# Mutating a helical minibinder against the toxin RelE

The target is the addiction module toxin RelE from Atribacter laminatus: MCYIIGEPLMKIVFFPSEIRPNSRKYVEDKLSNISKKYPKFISLFEEIIHNLGKDYGREQFKIYQKIETITNLGDGLWELRCPKQSKSAVLRVYFAFSNLENNKIVLLDCEVKTDRKAKTRNAKKRLIEYRRWEEEEI

The starting design is a 71-residue minibinder: MDVEEVADRLIRKRPEFAELVLLVQAHFRGRGTKEEVREEFEQVVKEFPDSGVTSEEILAAFDEVVAELEQ

The site on the target combines a hydrophobic patch (Leu44, Ile48, Ile63) with polar helix residues (Lys40, Glu47, His50, Asn51, Glu59, Gln60). Loops add Lys54, Tyr56 and the stretch from Pro83 to Lys87. The binder meets this surface mainly with its first two helices, and it has a Glu47 of its own in helix 3. No experiments stand behind the structures or outcomes here; all are computed predictions.

## Design 1: P15V and E19H

The predicted effect of P15V with E19H on affinity is strongly detrimental. In the starting binder's helix 2, Pro15 rests against target Ile63, while Glu19 lies along target Pro83 and Lys84 and hydrogen bonds to the Lys84 backbone. The mutant has no reliable placement on the target. Histidine may be a poor substitute for a carboxylate at this loop, though losing the rigid proline could also matter.

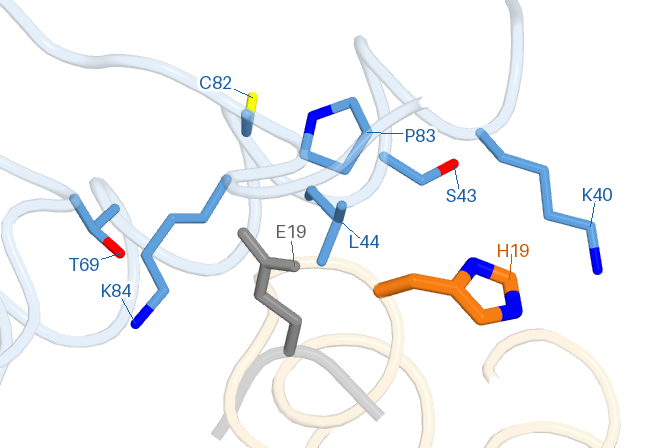
E19H overlaid on the earlier pose, with the old side chain gray, the new one orange and target residues, including Pro83 and Lys84, blue. The close-ups each come from a single predicted structure, whose polar contacts are dashed; the text goes by what most predictions agree on, which may be fewer bonds.

## Design 2: L23N, Q25E and E47I

The likely effect of L23N, Q25E and E47I is that predicted binding gets much weaker. In the starting binder, Leu23 contacts target Lys40 and Leu44, Gln25 hydrogen bonds to target Glu47 and Asn51, and the binder's Glu47 forms a salt bridge with target Lys40. No dependable complex emerges after mutation. Q25E plausibly hurts by facing a target acid with another acid, while its companions remove a hydrophobic side chain and a charge.

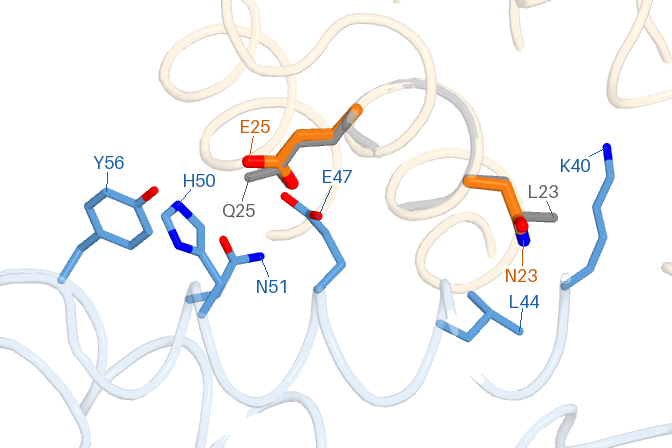
L23N and Q25E overlaid on the earlier pose, near target Lys40, Leu44, Glu47 and Asn51.

## Design 3: D8M, P15I and E47V

Combining D8M, P15I and E47V is predicted to impair binding severely. Binder Asp8, in helix 1, normally sits against target Tyr56 and hydrogen bonds to target Gln60, a bond methionine is ill suited to make. The other mutations replace the proline at target Ile63 and the acid at target Lys40. The mutant's position is uncertain, and the three effects cannot be separated.

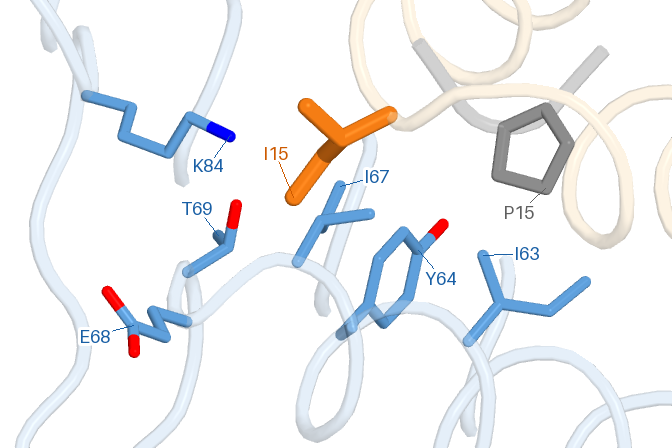
P15I overlaid on the earlier pose, near target Ile63, Tyr64 and Ile67.

## Design 4: E4D, D8E and A26D

If E4D, D8E and A26D are made, the binder is expected to bind far worse. Binder Glu4, in helix 1, hydrogen bonds to target His50 and pairs with target Lys54, while binder Ala26, in helix 2, lies against target Glu47. The mutant finds no convincing pose. Asp26 may be repelled by that target acid, and lengthening binder Asp8 may disturb its bond to target Gln60.

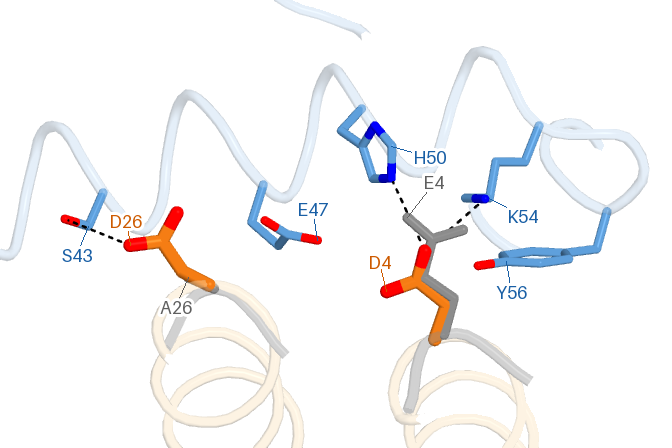
E4D and A26D with target Glu47, His50 and Lys54.

## Design 5: E4T and E19A

E4T with E19A gives a much worse predicted binder, with no clear docking position. Both mutations remove a carboxylate. Binder Thr4 cannot form the salt bridge to target Lys54, and the side chain of binder Ala19 cannot hydrogen bond to the target's Lys84 backbone. Either loss could explain the result.

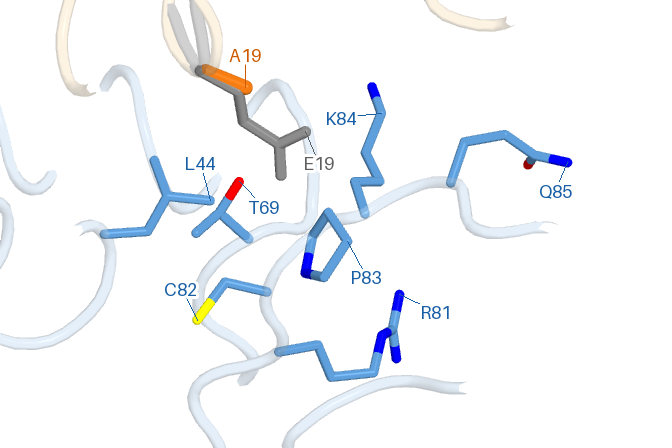
E19A overlaid on the earlier pose, near target Pro83, Lys84 and Gln85.

## Design 6: E19K and Q25E

Modelled affinity after E19K and Q25E is sharply reduced, and the new contacts are unresolved. The binder's charge reverses beside target Lys84, and its amide at target Glu47 becomes an acid. Like charges may therefore meet at two points along helix 2. The starting sequence remains the best design so far.

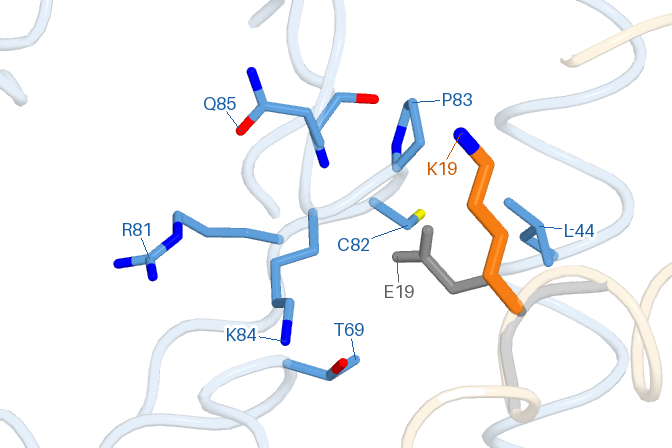
E19K overlaid on the earlier pose, near target Arg81, Pro83 and Lys84.

## Design 7: E4D and A26G

The computed effect of E4D with A26G on affinity is beneficial. Binder Asp4 keeps the hydrogen bond to target His50 and the salt bridge to target Lys54, although it packs less against the histidine and stays near the like charge of target Glu47. Binder Gly26 only grazes that glutamate, where alanine rested on it. A shorter acid may hold the same partners with less flexibility, or removing the methyl group may give helix 2 room to settle. Both mutations are carried forward in the best design so far.

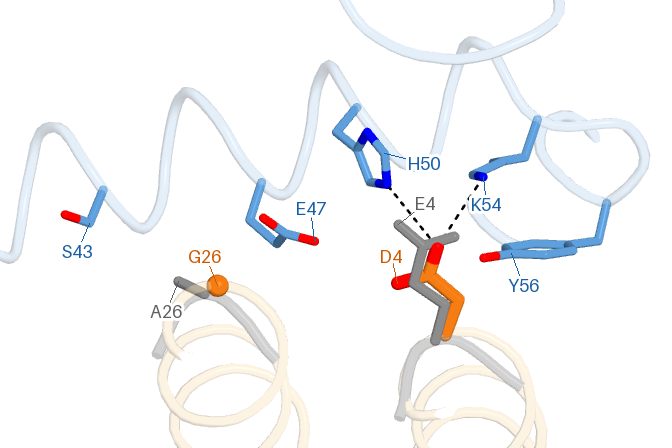
E4D and A26G with target Glu47, His50 and Lys54.

## Design 8: F17M and Q25P

The predicted effect of F17M and Q25P is that binding gets much weaker than in design 7. Binder Phe17, in helix 2, has no lasting target contact, but Gln25 bonds to target Glu47 and Asn51. The mutant cannot be placed reliably. Proline removes the amide and probably distorts the helix, while F17M might affect the binder's own packing.

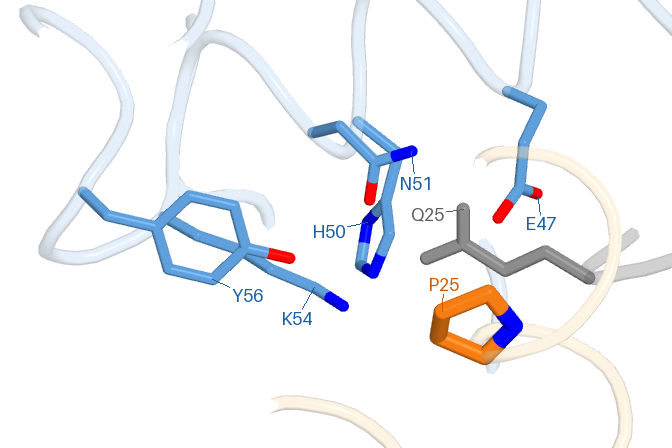
Q25P with target Glu47, His50 and Asn51.

## Design 9: D4E, I11N and L23W

Together, D4E, I11N and L23W are expected to impair binding greatly. Binder Glu4 still engages target His50 and Lys54, and binder Trp23 contacts target Lys40 and Leu44 as leucine did. In helix 1, I11N trades packing against target Ile63 for a hydrogen bond to target Gln60.

The binder also shifts: its Arg12 leaves target Ile63, and its Glu47 and Phe48 both lose target Lys40. The bulky tryptophan or the missing isoleucine may drive this movement, and the new hydrogen bond apparently does not compensate.

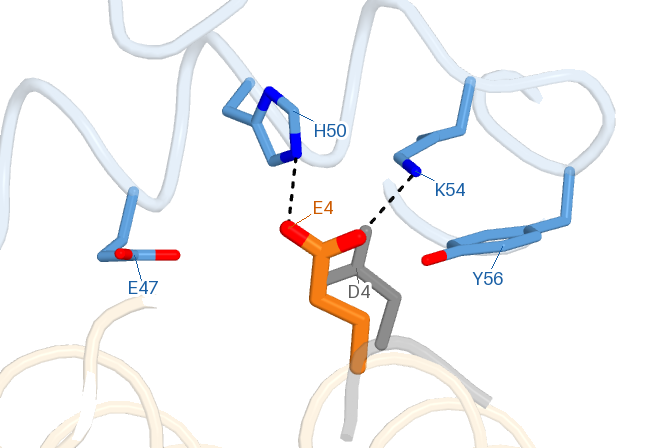
D4E with target Glu47, His50 and Lys54.

## Design 10: Q25N and E47R

With Q25N and E47R, the binder is predicted to bind far worse, and no trustworthy pose remains. Binder Asn25 retains an amide but is one carbon shorter, perhaps too short to reach both Glu47 and Asn51 on the target. Binder Arg47 also brings a positive charge to where an acid paired with target Lys40.

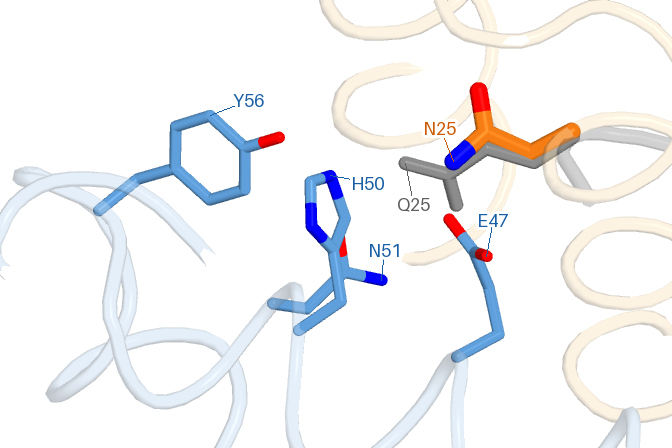
Q25N overlaid on the earlier pose, near target Glu47 and Asn51.

## Design 11: E19D and Q25V

E19D with Q25V yields a much worse binder in the prediction, with an undefined interface. E19D keeps the charge beside the target's Lys84 loop, whereas valine cannot make the side-chain hydrogen bonds to target Glu47 and Asn51 and is less suited to a helix. Chemistry points to Q25V, although this pair does not isolate it.

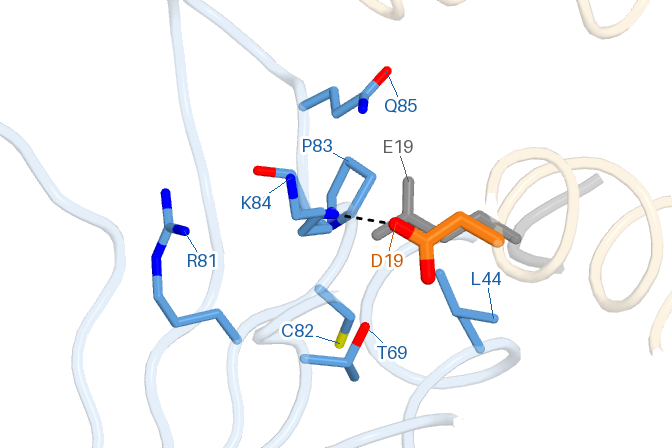
E19D with target Pro83, Lys84 and Gln85.

## Design 12: L22K and D50E

Expected affinity after L22K and D50E is greatly reduced. Binder Leu22, in helix 2, nestles against target Leu44, Glu47 and Ile48, while the binder's loop residue Asp50 has no persistent partner in design 7. The mutant has no settled binding position. The likelier cause is the cost of burying lysine's charge against hydrophobic residues, even with a target acid nearby.

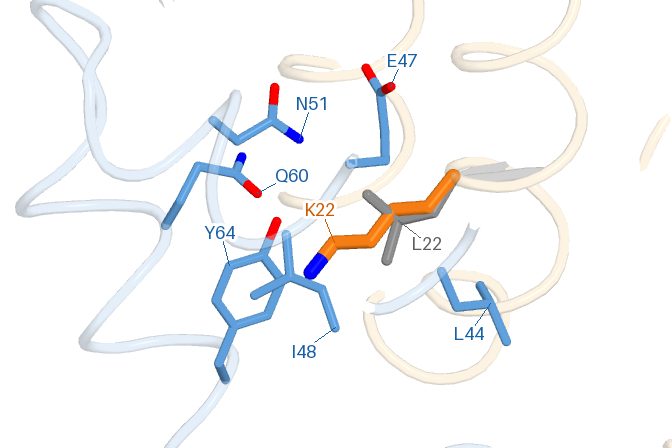
L22K overlaid on the earlier pose, near target Leu44, Glu47 and Ile48.

## Design 13: D8E, D50L and S51A

The predicted effect of D8E, D50L and S51A on affinity is highly detrimental, and the complex is poorly defined. The longer acid at binder position 8 may fit less well against target Tyr56 and Gln60. Of the two binder loop residues, only Ser51 brushes the target, at Gln85, so contacts say little about their share of the loss.

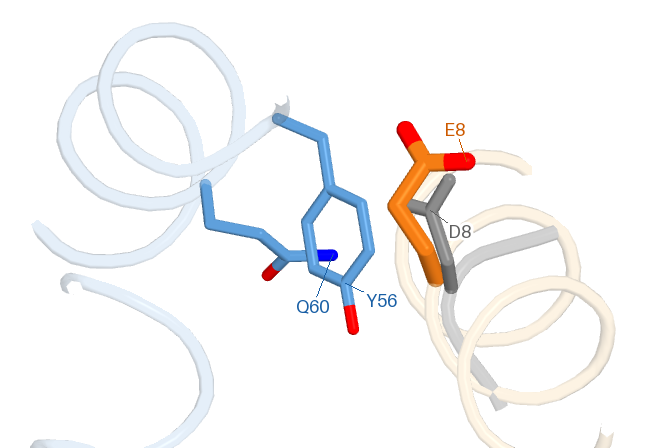
D8E with target Tyr56 and Gln60.

## Design 14: E19P and G26D

The likely effect of E19P and G26D is that modelled binding gets far weaker. No credible pose shows the new contacts. Proline removes the binder's acid from the target's Lys84 backbone and may strain helix 2. Aspartate at binder position 26 again places negative charge by target Glu47, as in design 4.

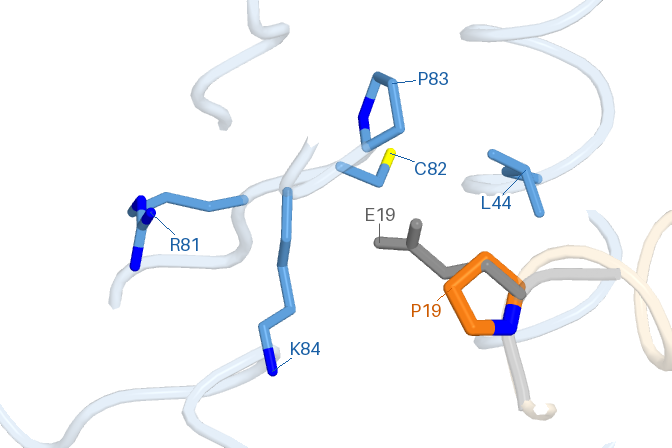
E19P overlaid on the earlier pose, near target Pro83 and Lys84.

## Design 15: E19Y and Q25E

E19Y with Q25E is predicted to impair binding substantially, leaving the binder's placement unclear. Tyrosine puts a large neutral ring where a carboxylate met the target's Pro83 and Lys84 loop. Binder Glu25, unlike glutamine, cannot normally donate a side-chain hydrogen bond to target Glu47. Both polar attachments of helix 2 may be lost together.

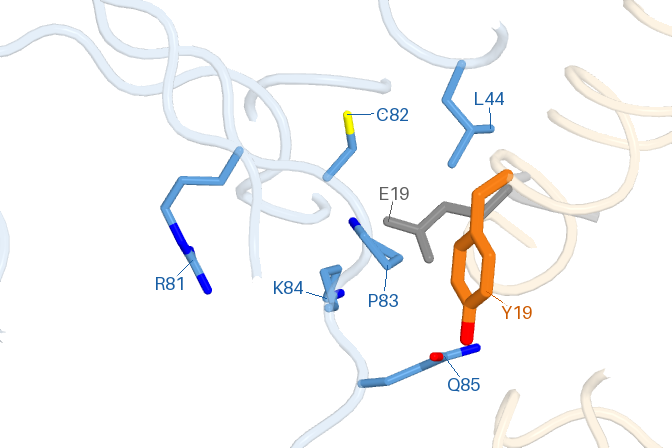
E19Y overlaid on the earlier pose, near target Pro83, Lys84 and Gln85.

## Design 16: R12D and E19L

If R12D and E19L are made, the binder is expected to bind much worse. Binder Arg12, in helix 1, lies against target Glu59 and Ile63. Aspartate offers less packing surface and may be repelled by that glutamate. Leucine at binder position 19 has no side-chain acceptor for the target's Lys84 backbone. Both explanations are tentative because the mutant docks ambiguously.

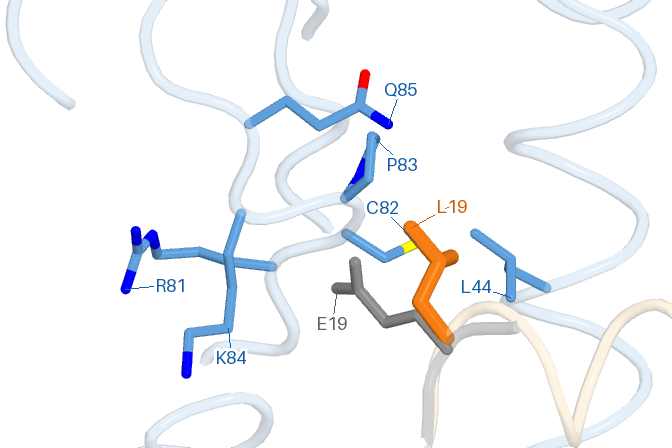
E19L overlaid on the earlier pose, near target Leu44, Pro83 and Lys84.

## Design 17: E19D, R29K and S51N

E19D, R29K and S51N give a better predicted binder than design 7. Binder Asp19 preserves both the contact with target Pro83 and the hydrogen bond to the target's Lys84 backbone. In the binder's loops, Lys29 just reaches target Glu47, where arginine had no regular contact, and Asn51 gives up serine's faint touch on target Gln85. The salt bridge from binder Glu47 to target Lys40 disappears.

The shorter acid may hold the target loop more firmly, or Lys29 may add some attraction, but the contacts do not single out a cause. Tolerance of Asp19 here supports Q25V as the problem in design 11. All three mutations join the best design so far.

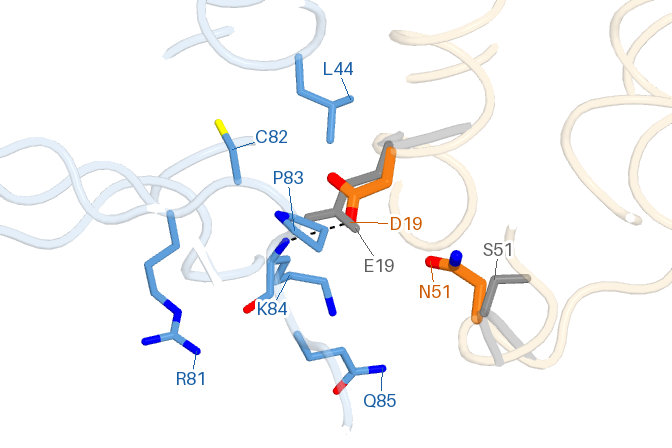
E19D and S51N with target Pro83, Lys84 and Gln85.

## Design 18: D8E and D50S

Computed affinity after D8E and D50S is reduced relative to design 17. Binder Glu8 lies against target Tyr56 and Gln60, but its hydrogen bond to Gln60 now uses the binder's backbone. Binder Asp50 contacts target Lys87 in design 17, and serine loses that contact. Binder Arg12 also parts from target Glu59. The extra carbon at position 8 may nudge helix 1, though the lost loop contact could matter as much. Neither mutation is kept.

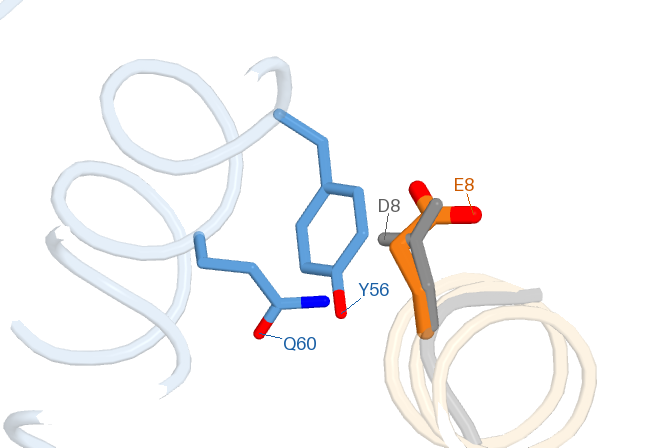
D8E beside target Tyr56 and Gln60.

## The resulting design: E4D, E19D, A26G, R29K and S51N

Design 17 is the best overall, with a well-defined modelled interface and far better predicted binding than the start. Its sequence is: MDVDEVADRLIRKRPEFADLVLLVQGHFKGRGTKEEVREEFEQVVKEFPDNGVTSEEILAAFDEVVAELEQ

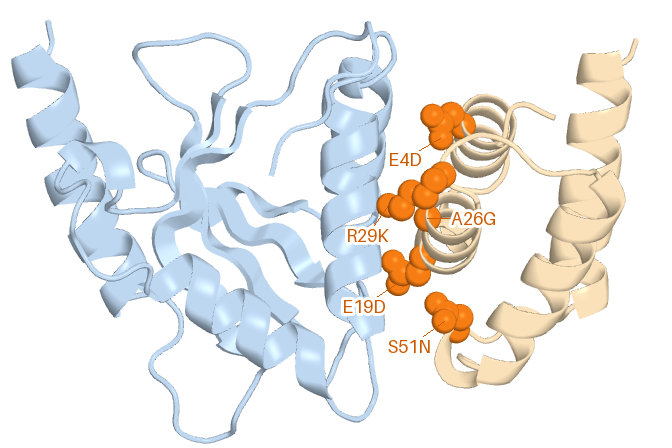
The whole final complex, with the target pale blue, the binder pale orange and the side chains that differ from the start as orange spheres.

## What this target wants from a binder

Every design changes several residues, so preferences at single positions are inferences. The predictions favor a hydrophobic center, with binder Leu22 and Leu23 around target Leu44, and binder Ile11, Arg12 and Pro15 around target Ile63. At the edges, binder Phe48 and Asp50 rest against target Lys40 and Lys87, respectively. The salt bridge to target Lys40 appears dispensable.

Around that center, they favor closely matched polar groups. Binder position 25 suits glutamine, which reaches target Glu47 and Asn51. Position 19 suits an acid for the target's Lys84 backbone, and position 4 an acid for target His50 and Lys54; the best design has aspartate at both. Position 8 suits aspartate over glutamate at target Gln60, and position 26 a small neutral residue.

The predictions disfavor designs that put acids at binder positions 12, 25 or 26, near target glutamates, or lysine at position 22. They also weigh against new prolines within helix 2, replacement of the interface leucines or Ile11, and any loss of the acid at position 19 or the glutamine at position 25.